# Mutating a minibinder against an antibiotic biosynthesis monooxygenase

The target is antibiotic biosynthesis monooxygenase from Chromobacterium paludis.

Target sequence: MPPRARSCCRASKPIFAAAWRPLPQACLQGEDSMIVEIVRLRVKPGQLQDFETAWRAASSRYLLGKPGYQGHKLGRQLQTDRDYLLAVEWDSLDAHRAFMAHADFQPFAQSFWHHFDGEPELIHFQPNSAL

Starting binder: SRAAERAALRRQITDLELRKENVMDYLDFRIERGDGDPARIRRRRRRLKRRFDRRIRALRRRLRRLA

Here is the predicted structure of the unmutated complex.
Amino acid sequence: MPPRARSCCRASKPIFAAAWRPLPQACLQGEDSMIVEIVRLRVKPGQLQDFETAWRAASSRYLLGKPGYQGHKLGRQLQTDRDYLLAVEWDSLDAHRAFMAHADFQPFAQSFWHHFDGEPELIHFQPNSAL
Amino acid sequence: SRAAERAALRRQITDLELRKENVMDYLDFRIERGDGDPARIRRRRRRLKRRFDRRIRALRRRLRRLA
Repeated sequence: MPPRARSCCRASKPIFAAAWRPLPQACLQGEDSMIVEIVRLRVKPGQLQDFETAWRAASSRYLLGKPGYQGHKLGRQLQTDRDYLLAVEWDSLDAHRAFMAHADFQPFAQSFWHHFDGEPELIHFQPNSAL
Repeated sequence: SRAAERAALRRQITDLELRKENVMDYLDFRIERGDGDPARIRRRRRRLKRRFDRRIRALRRRLRRLA
């Protein structure tokens, strides 16, 4: 076990489950950090309600309780009528990777992928609540 | 530090790998389901895969230079 494995940085708190705990400025070690997956997606005309219903069911059935999953928010973009922003919180990129490799990922994604009007656009970022 | 820079590059590579996998799987799902013109979807898939792979290779080169 490395003698310097401990980090002065605290574990990140979920954005949507509880109040964030600020990361100490002096704590920049290589410990796992919470990650927010941001997905921009568009839904086929006339399928918004069906998509939202499918997403609620799929997230409840397949995401809730998965290792490292900490919650999500889904919202419709104000400037358009078929675009959504989805934010999913993971304890780490490795937790997200593990879910994509999980047997539940395909049935999860296929519950709502047919509502998409084109491929989703994904990014990940590390939140910093002190900012 | 060099260790922190390498860790950041590894996370950027993982991010791109996950994004690539998600997009490739989605496009494969559309083809299998018959959702759209398969020839057009396959062309888009090839183009996007090439873009992801180019970016990943560039990051891996940077990571090697910091080794």

Every structure and outcome here is a computed prediction, untested by experiment.

## Step 1: Y26R

Q: Tyr26, on the binder's first helix, packs against target Trp113, Phe116, Gly118, Glu119 and Pro120 and hydrogen-bonds to the backbone of Phe116 and Gly118. Should I expect Y26R to leave binding intact, or change it?

A: Change it, much for the worse, in the prediction. No reliable pose emerges, perhaps because a flexible, charged chain cannot replace a flat ring here. The starting design remains the running best.

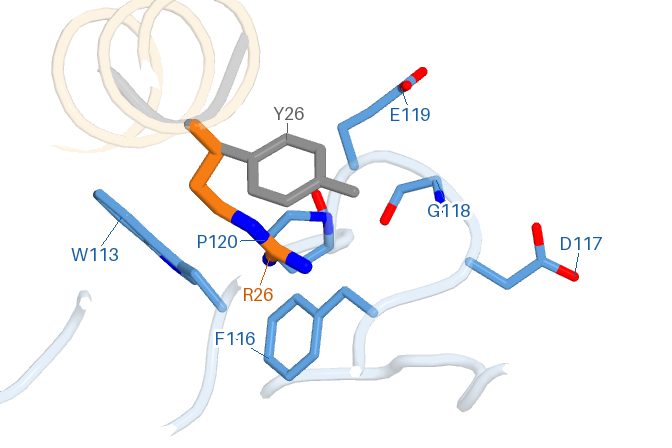
Y26R beside target Trp113, Phe116 and Pro120, with the old side chain gray, the new one orange and target residues blue. Throughout, dashed lines are the polar contacts of just the one model drawn; some don't hold up in repeat predictions, and the text doesn't count them.

## Step 2: Y26F

Q: Binder Tyr26 offers that patch both a ring and a hydroxyl. Does Y26F render the binder less effective?

A: No, it is predicted to be more effective, and becomes the running best. Phe26 keeps all five packing partners, though the backbone hydrogen bonds go and binder Leu18 loses touch with target His96. The ring seems to be what matters, and the hydroxyl may not repay the cost of shedding its water.

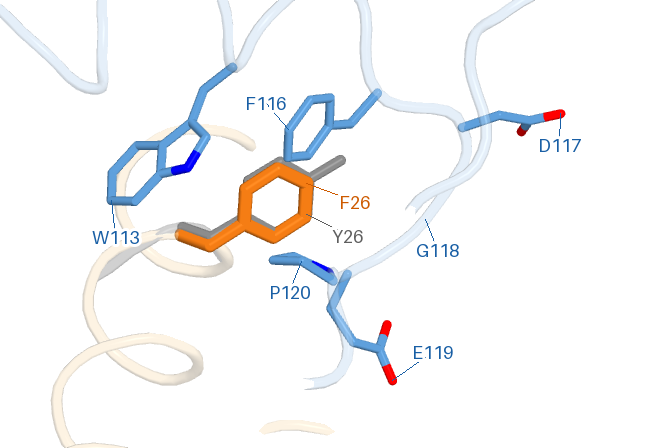
Y26F with target Trp113 and the Phe116 to Pro120 stretch.

## Step 3: E21L

Q: Glu21, on the binder's first helix, rests against target Met100. How does E21L change affinity?

A: It probably lowers it sharply, leaving no trustworthy pose, and is dropped. Leucine looks a natural partner for methionine, so that contact doesn't explain the loss. The position may need its charge or polarity.

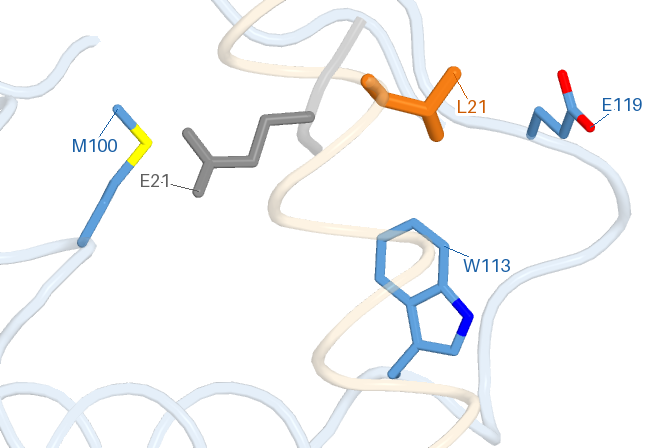
E21L with target Met100, Trp113 and Glu119.

## Step 4: T14Y

Q: Thr14, also on the binder's first helix, packs against target Leu93 and Arg97. Does T14Y compromise recognition?

A: Yes, predicted recognition suffers, and threonine stays. Tyr14 keeps both partners and hydrogen-bonds to target Asp94 and Arg97. However, binder Leu18 loses target His124, while binder Arg19 trades Ile123 for His124. The bulky ring may nudge the helix out of its preferred seat.

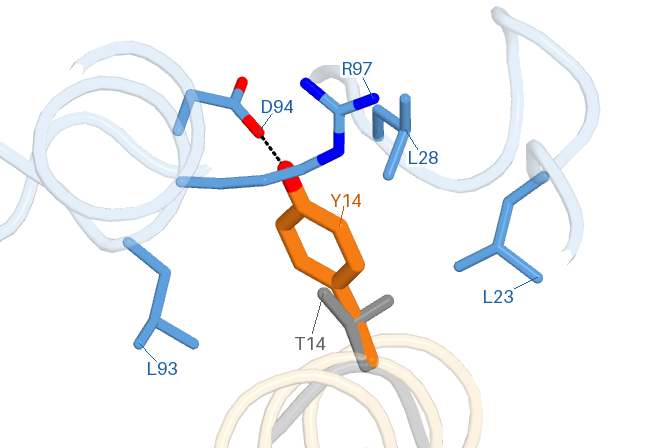
T14Y near target Leu93, Asp94 and Arg97.

## Step 5: R19E

Q: Binder Arg19 lies on a target strand, packing against Leu122 and Ile123 and hydrogen-bonding to the Leu122 backbone. Does R19E do anything to binding at all?

A: Yes, it greatly weakens predicted binding, with no dependable pose, so Arg19 stays. Glutamate is shorter and cannot donate a hydrogen bond to a backbone carbonyl, which may explain the loss.

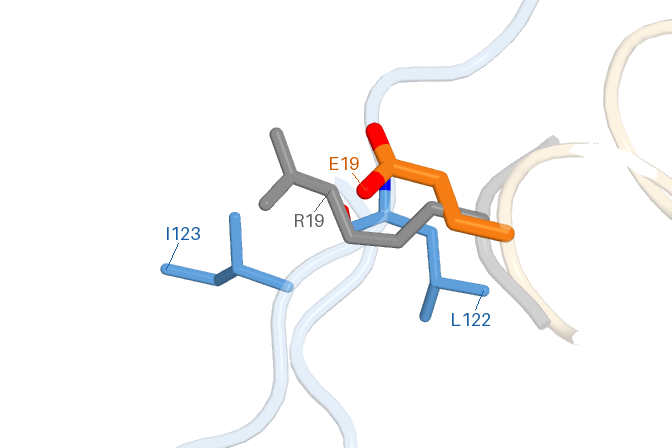
R19E beside target Leu122 and Ile123.

## Step 6: A4S

Q: Ala4, near the start of the binder's first helix, has no lasting contact with the target. Is A4S likely to be harmful to binding?

A: No, it is predicted to be neutral and is not kept. Ser4 finds no steady partner either, so its hydroxyl presumably just meets water.

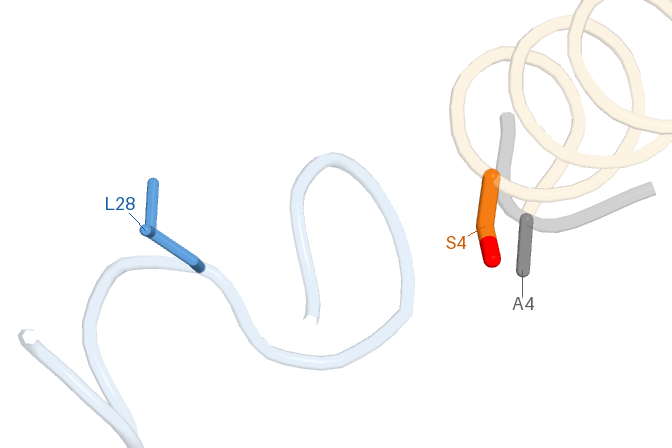
A4S with target Leu28.

## Step 7: L27R

Q: Leu27, on the binder's first helix, only grazes target Glu119. Should I expect L27R to leave binding intact, or change it?

A: Change it, and the predicted loss is large. The complex has no convincing pose, and the mutation is dropped. So faint a contact doesn't explain this, though added positive charge might sit badly among the binder's many arginines.

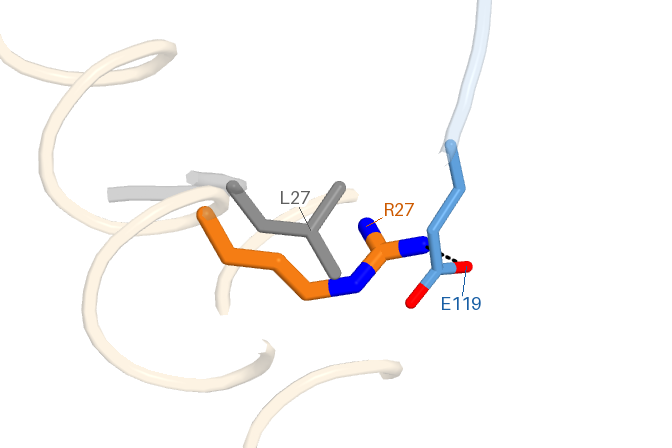
L27R near target Glu119.

## Step 8: F26A

Q: Binder Phe26 nestles against target Trp113, Phe116, Gly118, Glu119 and Pro120. Does F26A render the binder less effective?

A: Yes, far less effective in the model, which cannot place it with confidence. A methyl group would leave most of this patch uncovered, supporting the idea that the ring is an anchor. Phe26 stays.

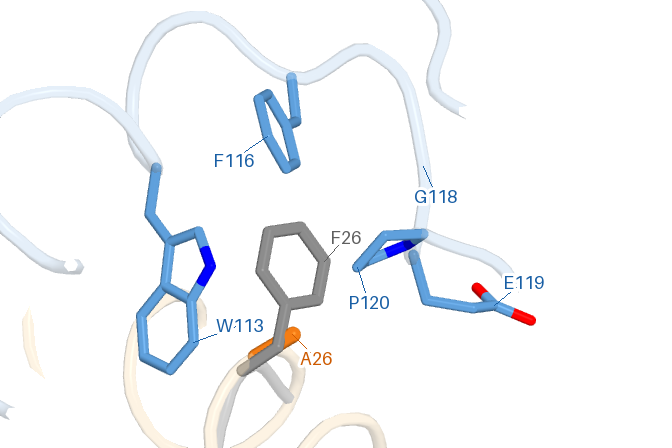
F26A with target Trp113, Phe116 and Pro120.

## Step 9: A3L

Q: Ala3, at the tip of the binder's first helix, just brushes target Gln25 and Gln29. How does A3L change affinity?

A: It probably leaves it unchanged, and is not carried forward. Leu3 makes no consistent contact, suggesting that extra hydrophobic surface has nothing to settle on here.

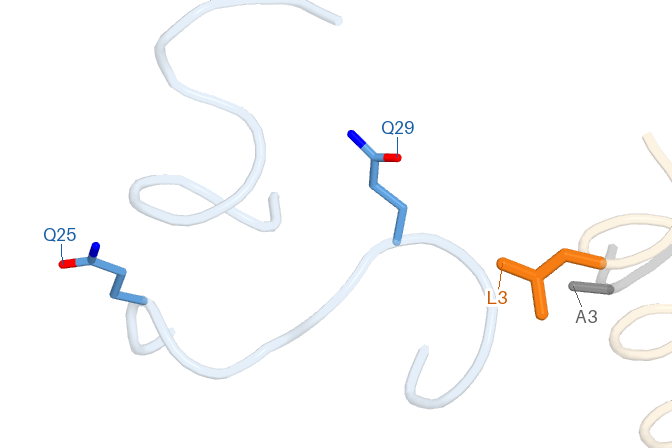
A3L near target Gln25 and Gln29.

## Step 10: D15A

Q: Asp15, on the binder's first helix, hydrogen-bonds to His124 on a target strand. Does D15A compromise recognition?

A: No, predicted recognition is essentially unaffected, and the running best stands. Ala15 packs against His124 instead, so a small, snug contact apparently makes up for the lost hydrogen bond.

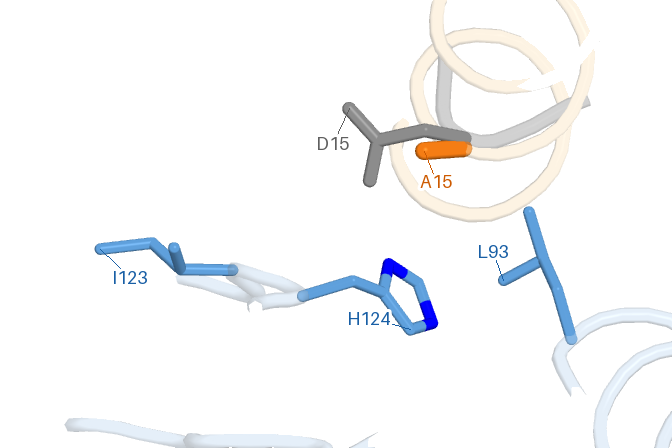
D15A with target Leu93, Ile123 and His124.

## Step 11: D35Y

Q: Asp35, in the loop between the binder's helices, forms a salt bridge with target Lys44. Does D35Y do anything to binding at all?

A: Yes, it severely weakens modelled binding and is discarded. No credible pose remains. Tyrosine removes the charge that pairs with lysine, and its bulk may also disturb the turn.

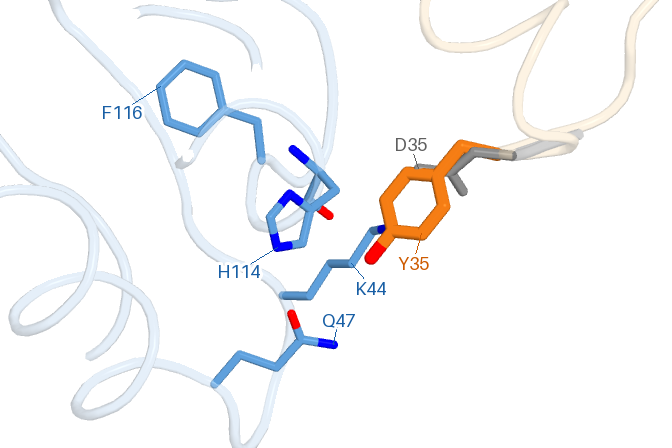
D35Y near target Lys44, Gln47 and His114.

## Step 12: L27T

Q: Binder Leu27 has only its glancing contact with target Glu119. Is L27T likely to be harmful to binding?

A: No, likely neutral, and leucine stays. Thr27 has no steady target contact, so that touch seems dispensable. The trouble in step 7 probably comes from arginine's charge or length more than from losing leucine.

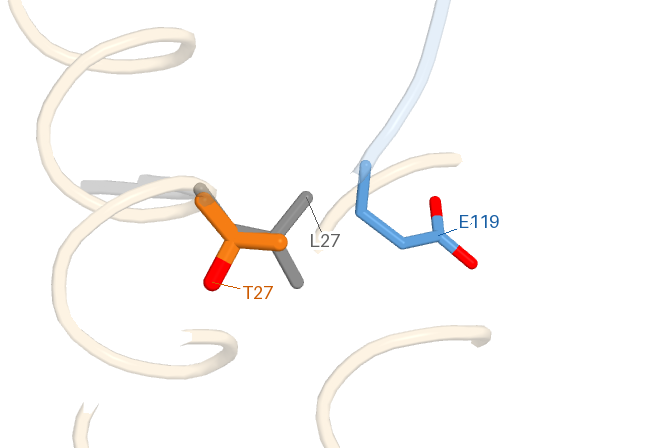
L27T near target Glu119.

## Step 13: D15S

Q: Binder Asp15 still holds its hydrogen bond to target His124. Should I expect D15S to leave binding intact, or change it?

A: Change it for the better, the prediction says, and it joins Y26F in the running best. Ser15 both hydrogen-bonds to His124 and packs against it, apparently combining what aspartate and alanine each offer. Nearby, target Leu93 gains a contact with binder Arg11 and loses one with binder Leu18.

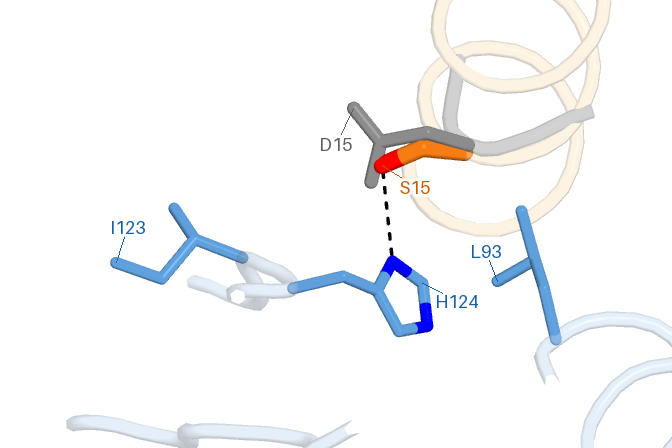
D15S with target Leu93, Ile123 and His124.

## Step 14: D35H

Q: Asp35 in the binder's loop pairs with target Lys44. Does D35H render the binder less effective?

A: Yes, it is predicted to be much less effective, lacks a reliable pose and is dropped. Histidine is polar but offers no negative charge. With tyrosine faring similarly, the salt bridge looks important, although both replacements also bring a ring into the loop.

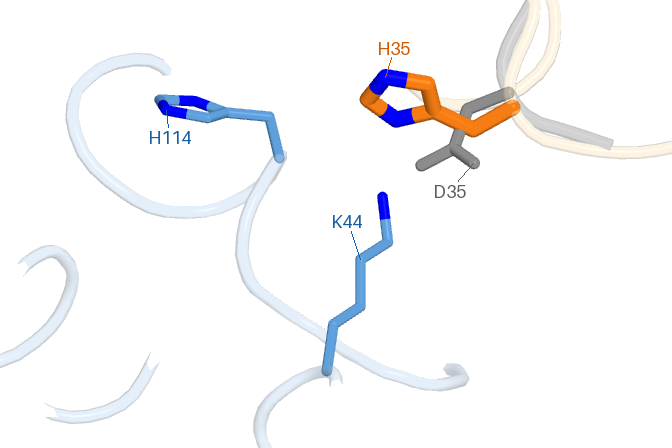
D35H near target Lys44 and His114.

## Step 15: L18I

Q: Leu18, midway along the binder's first helix, packs against target Arg97, Met100 and His124. How does L18I change affinity?

A: It probably lowers it drastically, with no well-defined pose, so leucine stays. Isoleucine is the same size but branches next to the backbone, which could spoil the fit or strain the helix. Hydrophobicity alone seems insufficient.

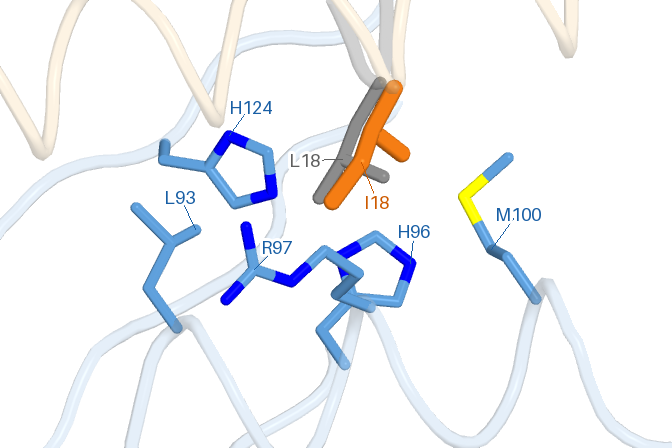
L18I among target His96, Arg97, Met100 and His124.

## Step 16: T14L

Q: Binder Thr14 packs against target Leu93 and Arg97, and in the running best it also hydrogen-bonds to Arg97. Does T14L compromise recognition?

A: No, computed recognition holds about level, and the mutation is not kept. Leu14 retains the packing without the hydrogen bond. Binder Leu18 regains target Leu93, and binder Arg30 hydrogen-bonds to the backbone of target Phe116. The site seems to accept moderate bulk more readily than tyrosine's ring.

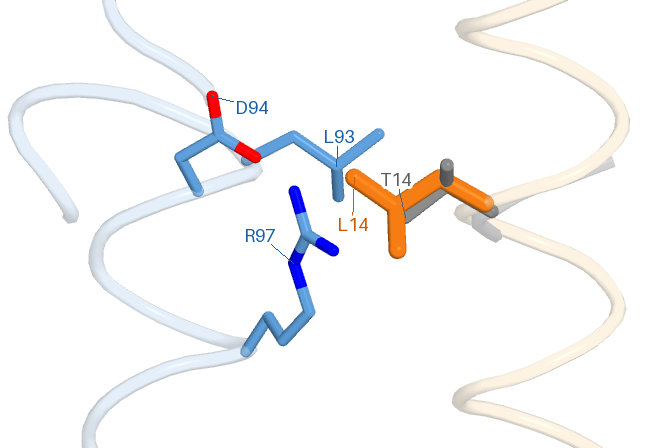
T14L beside target Leu93, Asp94 and Arg97.

## Step 17: E21D

Q: Binder Glu21 leans on target Met100. Does E21D do anything to binding at all?

A: Not really, it is predicted to be neutral, and glutamate stays. The shorter Asp21 hardly reaches Met100. Set beside the large loss with leucine, this suggests that an acidic or polar group matters more here than the packing.

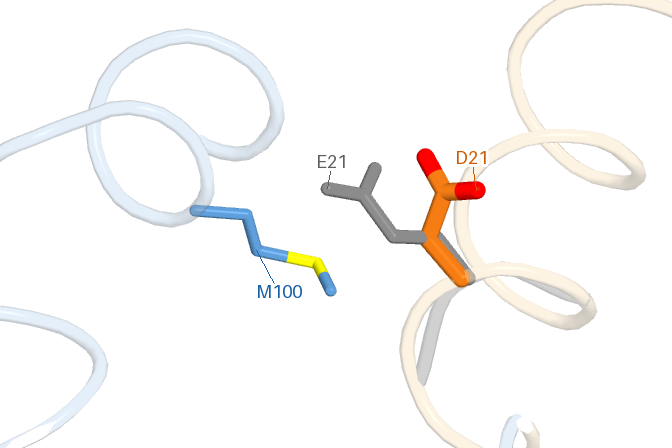
E21D beside target Met100.

## Step 18: S15Q

Q: Binder Ser15 packs against target His124 and hydrogen-bonds to it. Is S15Q likely to be harmful to binding?

A: Yes, likely harmful, so serine stays. Gln15 packs against target Leu93 and His124, and binder Leu18 picks up target His96, but the hydrogen bond is gone. Since alanine does without that bond and matches aspartate, glutamine's length may also be a burden.

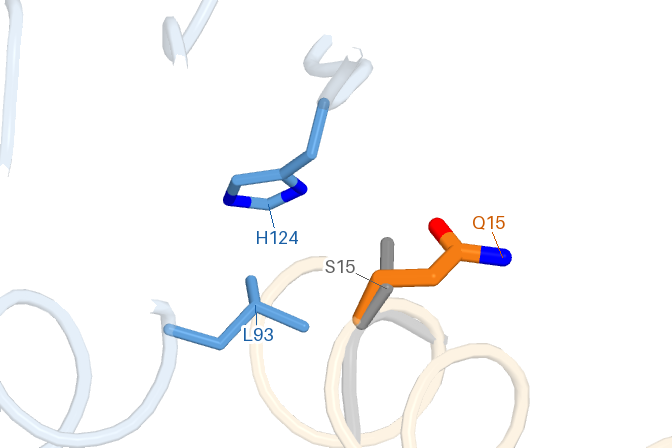
S15Q with target Leu93 and His124.

## Step 19: R11N

Q: Arg11, on the binder's first helix, packs against target Leu93. Should I expect R11N to leave binding intact, or change it?

A: Leave it intact, by prediction, and the running best is unchanged. Asn11 still touches Leu93, so this contact seems to need neither arginine's length nor its charge.

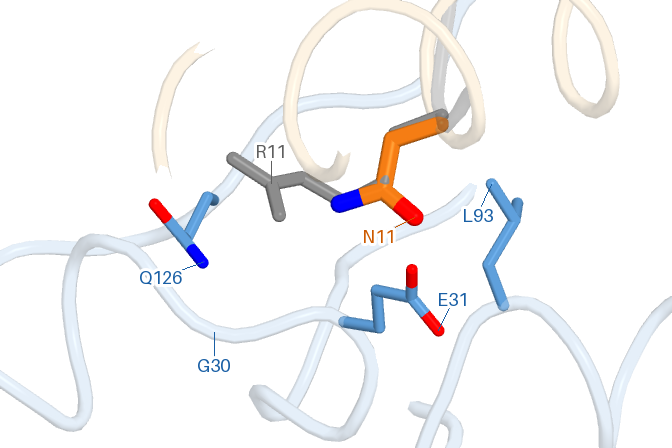
R11N near target Glu31, Leu93 and Gln126.

## The overall best design

The best design carries Y26F+D15S. It is predicted to bind far better than the starting design, with a confidently modelled interface.

Final binder: SRAAERAALRRQITSLELRKENVMDFLDFRIERGDGDPARIRRRRRRLKRRFDRRIRALRRRLRRLA

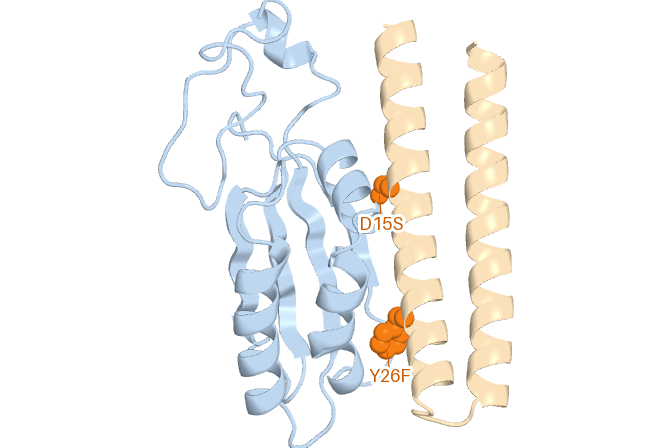
The final complex, with the target pale blue, the binder pale orange and side chains that differ from the start as orange spheres.

## What this target wants from a binder

The predictions favor one long helix laid across the target, with an aromatic ring at binder position 26 against target Trp113 and the Phe116 to Pro120 loop. Phenylalanine does best, ahead of tyrosine, while alanine and arginine do very poorly. Binder Phe29 adds packing on target Gln110, Trp113 and His114, though no step tests it.

Earlier along the helix, they favor leucine at binder position 18 against target Arg97, Met100 and His124, and arginine at 19 against target Leu122. Position 15 prefers a small side chain, ideally serine, that can both touch target His124 and hydrogen-bond to it. Position 14 accepts threonine or leucine. Acidic residues are favored at binder position 21, where glutamate and aspartate both serve, and at 35, where aspartate pairs with target Lys44.

Binder positions 3, 4 and 11 tolerate the mutations tried, and 27 accepts threonine. Besides losing the ring at 26, the predictions argue against tyrosine at 14, glutamine at 15, isoleucine at 18, charge reversal at 19, leucine at 21, arginine at 27, and tyrosine or histidine at 35.